Mutating a minibinder against dethiobiotin synthetase

The target was dethiobiotin synthetase from Cyanobacteriota, possibly a single domain of it: MDFDTAHQFLLQQTLSSTDDQRETFIACLRRGKPPLPGQVTSLILALKVLDDGLKDEPVLDRTLLKALLVLIDDSTHLYRQGVAEGVFWPPLLADDLTRLRQSARTIMTGQTN

The starting binder had this sequence: MIGEIKKLFNQALDLTKQGGKTTSRKKRDELAAKFAKILKKLIKLVREEARRQGKSEDEVDMAEEIVREKLIVVQYKEMKKAAKRR

In silico complex, binder last:
């Protein structure tokens, strides 16, 4: 997966509107459904590619930052909202969301931890 | 090491199956906590086994993702069964 493909995939999965017919990562969470198989794995790989490609960049694109905040803030909010509403999330999802948040934070801070 | 990996993977599947058979949120939360502990051990062993086989760190990362993907497919299947149970 090259950098441009990883970038486009991240934006597609996090910034899709409610009008988008695709079952993107964030659209699934909005509907109280777990992400489709492969979505989290592909996001983790895309974030690794982006982290490697951006480690020397002192400034991040605004649209990229918006996508990363969706992974950190919006995903957490939607998960917690689903719990409160009685949604049964797969047990693996909580761990997956933690991994996605950590990867997004690493890109934003420029740290490898 | 491969035998322990299979044991932990099967334990994770059993916890998932138990979660699908109950409607109690409290019991599901307890099972999810047990699953998280088993998952941590399983991923550690999967990564160690991949390294023992001489795989690169990128290949070790991929081995972890493959195991996680296998587990999520089963969890989605069990969730569909649970939704159909009355």
């Amino acid at each position: 997966m090259d950098f441009d493909t990883a970038h486009q995939f991240l934006l597609q999965q996090t910034l899709s509107s409610t009008d988008d017919q695709r079952e993107t990562f964030i659209a699934c969470l909005r509907r109280g459904k777990p992400p489709l198989p492969g979505q989290v794995t592909s996001l983790i790989l895309a974030l690794k590619v982006l982290d490697d490609g951006l480690k020397d960049e002192p400034v991040l694109d605004r649209t990229l930052l918006k996508a990363l905040l969706v992974l950190i803030d919006d995903s957490t909010h939607l998960y917690r909202q689903g719990v409160a509403e009685g949604v049964f999330w797969p047990p693996l999802l909580a761990d997956d969301l933690t991994r996605l948040r950590q990867s997004a934070r690493t890109i934003m801070t420029g740290q490898t931890n | 090491m491969i035998g322990e990996i299979k044991k932990l993977f099967n334990q994770a599947l059993d916890l998932t199956k138990q979660g699908g058979k109950t409607t109690s949120r409290k019991k599901r939360d307890e099972l999810a906590a047990k699953f998280a502990k088993i998952l941590k051990k399983l991923i550690k062993l999967v990564r160690e086994e991949a390294r023992r086989q001489g795989k690169s760190e990128d290949e070790v990362d991929m081995a972890e993702e493959i195991v996680r993907e296998k587990l999520i497919v089963v969890q989605y299947k069990e969730m569909k069964k649970a939704a159909k149970r009355r």

Nothing here was measured: the structures were modelled, and every effect on binding was a computed judgement of the modelled interface.

The first design carried Y76H, in the binder's third helix. Tyr76 had lain along the target loop from Pro34 to Pro37 and hydrogen bonded to the backbone of Pro35. Predicted affinity increased greatly. His76 touched only Pro37, while the binder's Glu65 shifted from target Thr41 to Ile44 and its Glu69 settled against Thr41. The smaller ring may have let the helix seat better, although the contacts alone did not explain the gain. This design became the parent.

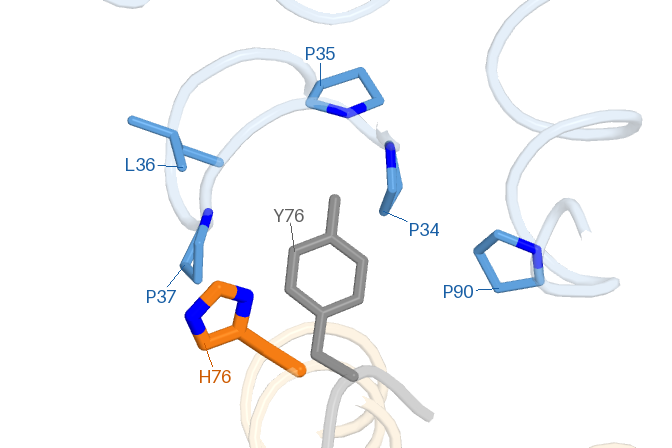
Y76H, with the old side chain in gray, the new one in orange, and target Pro34 to Pro37 and Pro90 in blue. In every panel, a dashed line is a polar contact in that particular model; the text follows the consensus of the predictions, so the two can differ.

In the same helix, R68K replaced an arginine that formed a salt bridge with target Asp95 and rested against the like-charged Arg99. Predicted binding was greatly reduced, and the parent was retained. The model could not place the mutant reliably. Positive charge alone was apparently insufficient, perhaps because the flat guanidinium group of arginine can share hydrogen bonds with a carboxylate while stacking on another arginine, as lysine cannot.

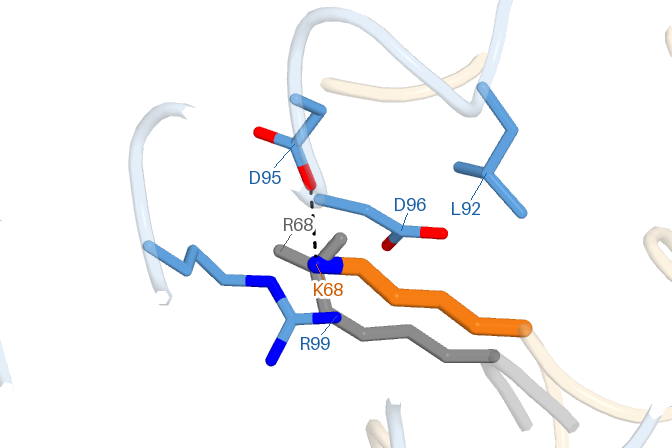
R68K near target Leu92, Asp95, Asp96 and Arg99.

F35W/E69D altered two binder helices. Phe35, in the second, touched target Pro91 and Leu92, while Glu69, in the third, hydrogen bonded to Thr41 and the backbone of Gly38. The pair was expected to reduce affinity sharply and was dropped. Trp35 kept the same partners, and Asp69 held Thr41 but lost Gly38. The shorter acid probably could not reach both, though the bulkier ring may also have contributed.

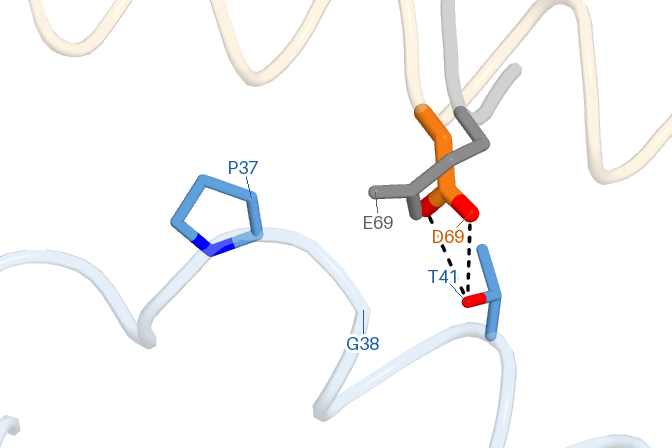
E69D beside target Pro37, Gly38 and Thr41.

The next design was I72P/M79F, both in the binder's third helix. Ile72 had contacted target Pro37 and Leu92, and Met79 had contacted Pro34, Phe88 and Pro90. Predicted affinity decreased steeply, so neither mutation was kept. No dependable binding arrangement emerged. Proline lacks the amide hydrogen that a helix needs and may have distorted this one, but its effect could not be separated from that of Phe79.

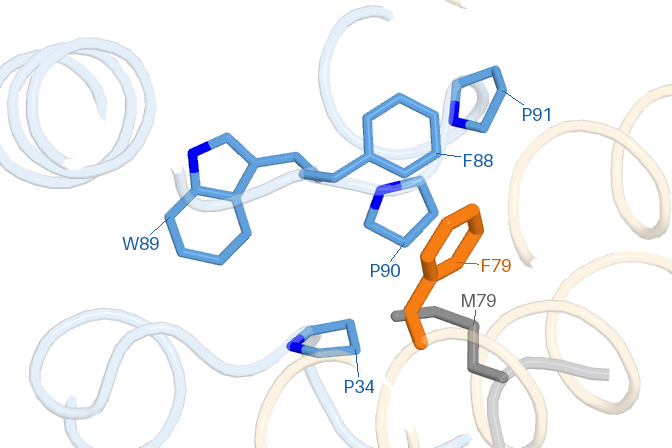
M79F near target Pro34 and Phe88 to Pro91.

R28N/F35W changed the binder's second helix, where Arg28 leaned on target Phe88 and Phe35 on Pro91 and Leu92. A large decrease in predicted affinity left the parent in place. Asn28 still reached Phe88, but Trp35 no longer met Leu92, and the binder's Leu39 parted from target Asp95. This suggested a poorer fit along the helix, to which either mutation could have contributed.

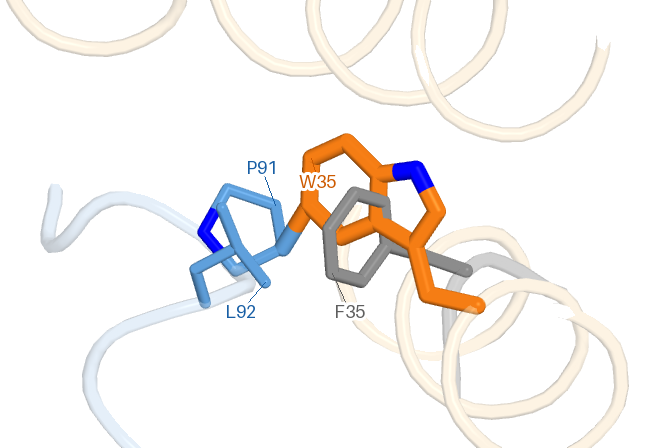
F35W against target Pro91 and Leu92.

R68N/E69L replaced neighbouring charges on the binder. Arg68 had paired with target Asp95 and lain against Arg99, and Glu69 had hydrogen bonded to Gly38 and Thr41. Predicted binding was much reduced, with no trustworthy model of the complex, and the design was discarded. Asparagine is short and neutral, and a leucine side chain cannot form hydrogen bonds, so both polar anchors were probably lost together.

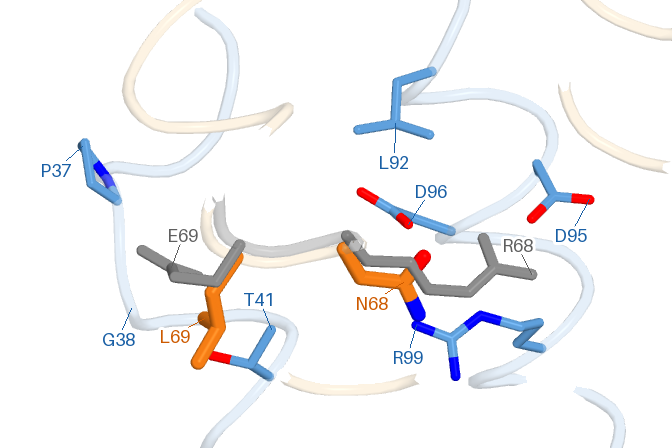
R68N/E69L laid onto the parent's pose, with target Pro37, Gly38, Thr41, Leu92, Asp95, Asp96 and Arg99.

F35R, on its own, put a charged side chain where the binder's phenyl ring had met target Pro91 and Leu92. It was expected to reduce affinity greatly and was not retained. Arg35 still touched both residues, but the binder's Leu39 lost Leu92 and Asp95, and its Ile72 lost Pro37. A flexible, charged chain probably suited this nonpolar patch poorly and unsettled the surrounding contacts.

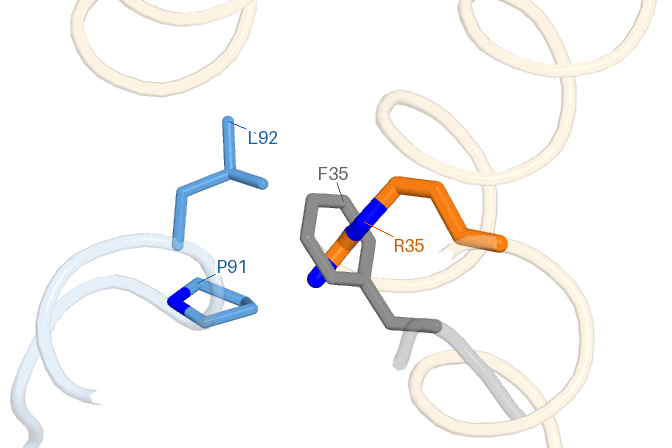
F35R against target Pro91 and Leu92.

G20S/E64Q involved the margins of the interface. Gly20, in the binder's first helix, had no stable partner, and Glu64, in the third, only grazed target Arg99. Predicted binding was improved, and this design became the parent. Ser20 reached target Phe88 and the binder's Leu71 met Leu92, whereas Gln64 made no lasting contact. Serine may have steadied the helix or added useful surface, but neither mutation was tested alone.

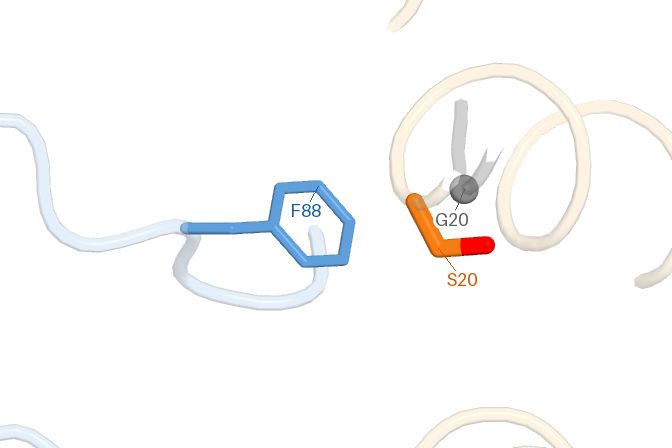
G20S near target Phe88.

Q75E introduced a negative charge in the binder's third helix, where Gln75 lay against target Pro90. Predicted binding was essentially unchanged, and Gln75 was kept. Glu75 also touched Leu92 and hydrogen bonded to its backbone, but binder Ser20 and Leu71 lost their recently acquired contacts. Gains and losses may have cancelled, and the position seemed to accept either the amide or the acid.

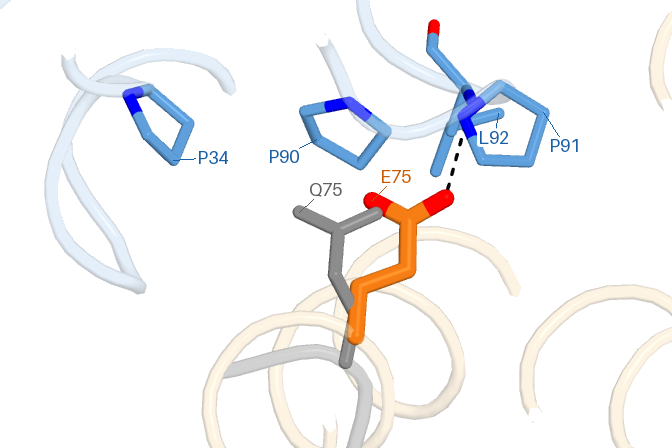
Q75E among target Pro34, Pro90, Pro91 and Leu92.

F35M/E65Q exchanged the binder's ring at target Pro91 and Leu92, together with the glutamate that formed a salt bridge with Arg99. Predicted affinity decreased substantially, and the parent stood. Met35 reached only Pro91. Gln65 hydrogen bonded to Thr41 and Arg99 but could not supply an opposing charge. Weaker nonpolar contact, the missing ion pair, or both could have been responsible.

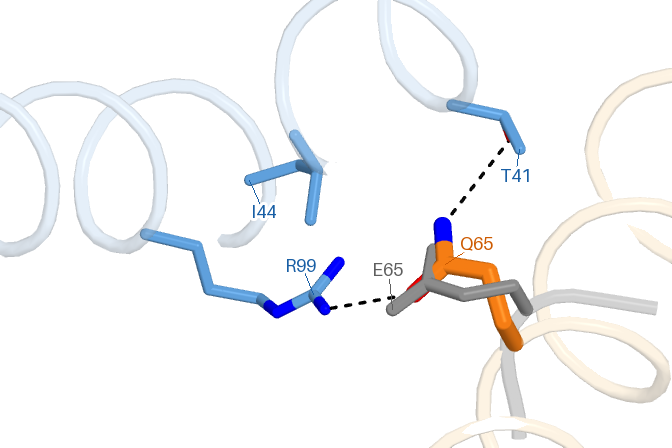
E65Q beside target Thr41, Ile44 and Arg99.

One turn along the binder's second helix from Phe35, L39F enlarged a leucine that touched target Leu92 and Asp95. The outcome was a large reduction in predicted binding, so Leu39 stayed. Phe39 kept Leu92 but lost Asp95, and binder Ser20 left target Phe88, although Gln75 and His76 found additional contacts. The rigid ring may have been the wrong shape for a space that leucine filled well.

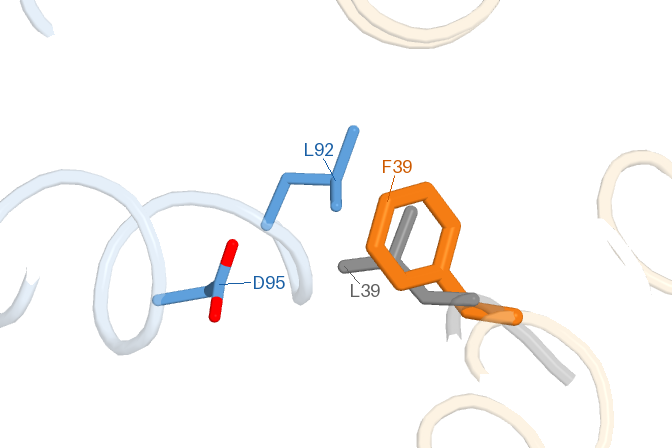
L39F next to target Leu92 and Asp95.

F35A cut the binder side chain that covered target Pro91 and Leu92 down to a methyl group. This was expected to reduce affinity strongly, and the mutation was set aside. Ala35 touched Pro91 but fell short of Leu92, and binder Ser20 lost target Phe88. Together with F35R, the result suggested that position 35 needed both bulk and nonpolar character.

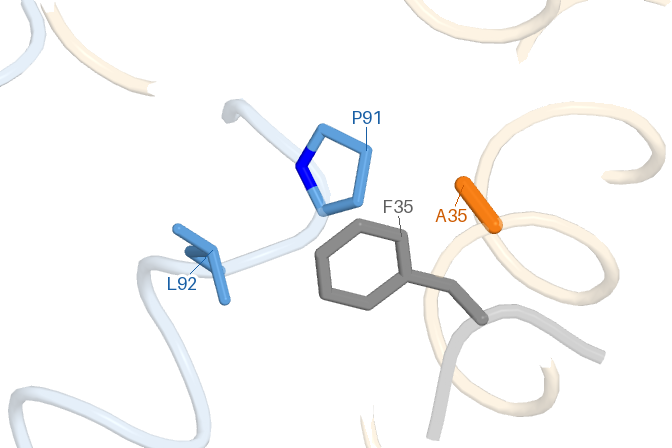
F35A facing target Pro91 and Leu92.

D61R/E69Q replaced two acids in the binder's third helix. Asp61 had formed a salt bridge with target Lys48, and Glu69 had hydrogen bonded to Gly38 and Thr41. Predicted affinity decreased greatly, and both acids were retained. Arg61 and Gln69 scarcely reached those partners, and a new hydrogen bond from binder Glu65 to Thr41 did not compensate. Arginine was probably repelled by Lys48, and a neutral amide accepts hydrogen bonds less strongly than a carboxylate, so either change could have mattered.

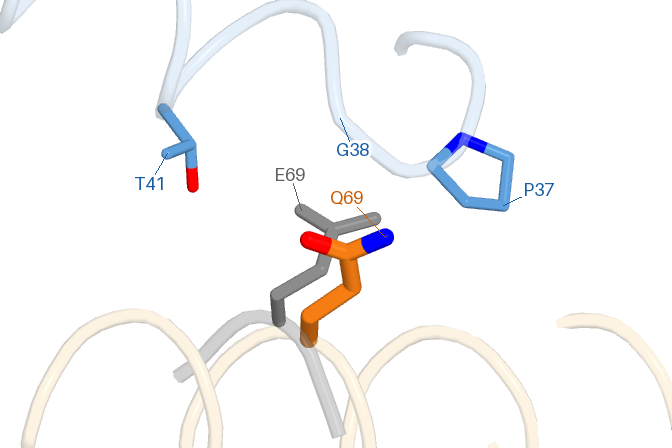
E69Q beside target Pro37, Gly38 and Thr41.

R28F/I72Y placed aromatic rings in the binder's second and third helices. Arg28 had touched target Phe88 and hydrogen bonded to the backbone of Gly86, while Ile72 had contacted Pro37 and Leu92. The combination was expected to enhance affinity and became the parent. Phe28 lay against Phe88 and Pro91. Tyr72 spanned Pro35, Pro37, Pro90 and Leu92 and hydrogen bonded to the Pro35 backbone, as Tyr76 had originally done. The binder's Arg25 also engaged target Val87 and Phe88, and its Ala32 met Pro91, although Ser20, Leu71 and Met79 gave up contacts. Aromatic faces stack well on proline rings, which plausibly explained the gain, but the credit could not be divided between the mutations.

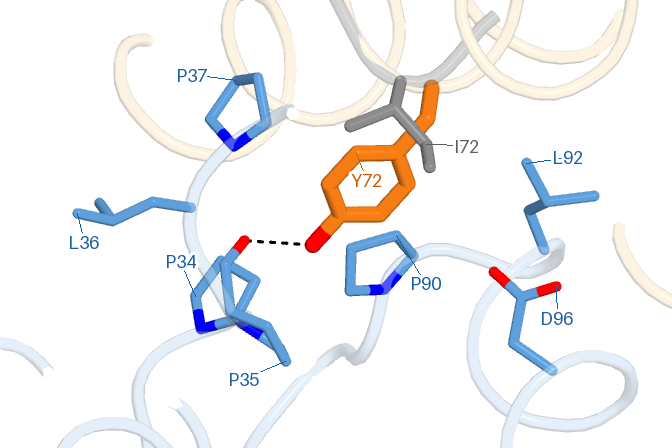
I72Y among target Pro34 to Pro37, Pro90, Leu92 and Asp96.

F28M/F35W replaced the binder's Phe28, which touched target Phe88 and Pro91, and its Phe35, which touched Pro91 and Leu92. Predicted binding was reduced, and both phenylalanines stayed. Met28 kept only Phe88, and although Trp35 held its partners, binder Leu39 lost target Asp95. Every design containing Trp35 had fared worse than its parent, which hinted that the indole was too large, but each had carried a second mutation.

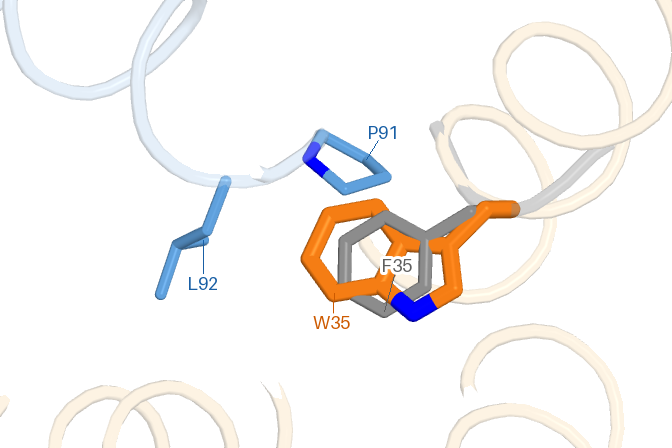
F35W with target Pro91 and Leu92.

S24N/R86S changed binder residues outside the helices. Ser24 only brushed target Phe88, and the terminal Arg86 rested against it. No appreciable change in affinity was predicted, and the parent was kept. Asn24 remained marginal, and Ser86 made no persistent contact. These peripheral, probably mobile positions appeared to contribute little.

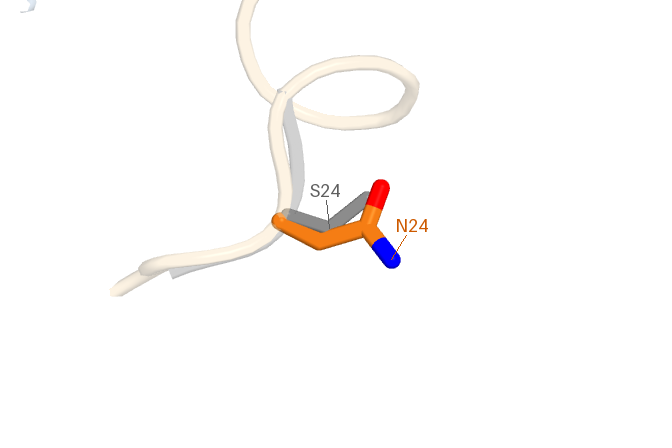
S24N, with no target residue near enough to be drawn.

The best design overall was G20S/R28F/E64Q/I72Y/Y76H. Its interface was modelled with confidence, and its predicted affinity was far above that of the starting binder.

Its sequence was: MIGEIKKLFNQALDLTKQGSKTTSRKKFDELAAKFAKILKKLIKLVREEARRQGKSEDEVDMAQEIVREKLYVVQHKEMKKAAKRR

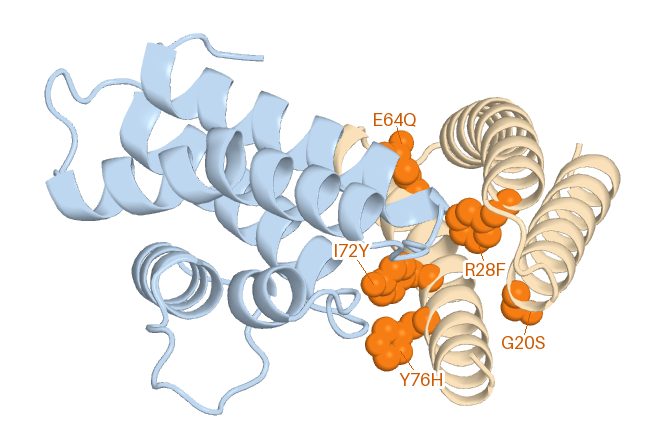
The final complex, with the target in pale blue, the binder in pale orange and the mutated side chains as orange spheres.

The predictions favored a binder that covered the target's proline-rich surface with well-fitted rings. Phe35 and Leu39 supplied nonpolar contact around target Pro91 and Leu92. Phe28 and Tyr72, favored as a pair, extended the coverage to Phe88 and the loop around Pro37, where histidine was preferred to tyrosine at binder position 76. Beside this surface, the predictions favored matched polar groups: binder Arg68 against target Asp95 and Asp96, and, on evidence from double mutants only, Glu69 at Gly38 and Thr41, Glu65 opposite Arg99, and Asp61 opposite Lys48.

Binder positions 24, 75 and 86 tolerated the substitutions tried. The predictions argued against a small or charged residue at 35, phenylalanine at 39 and even lysine at 68. Less directly, they disfavored tryptophan at 35, proline within the third helix, and shortening, neutralizing or reversing the anchoring acids.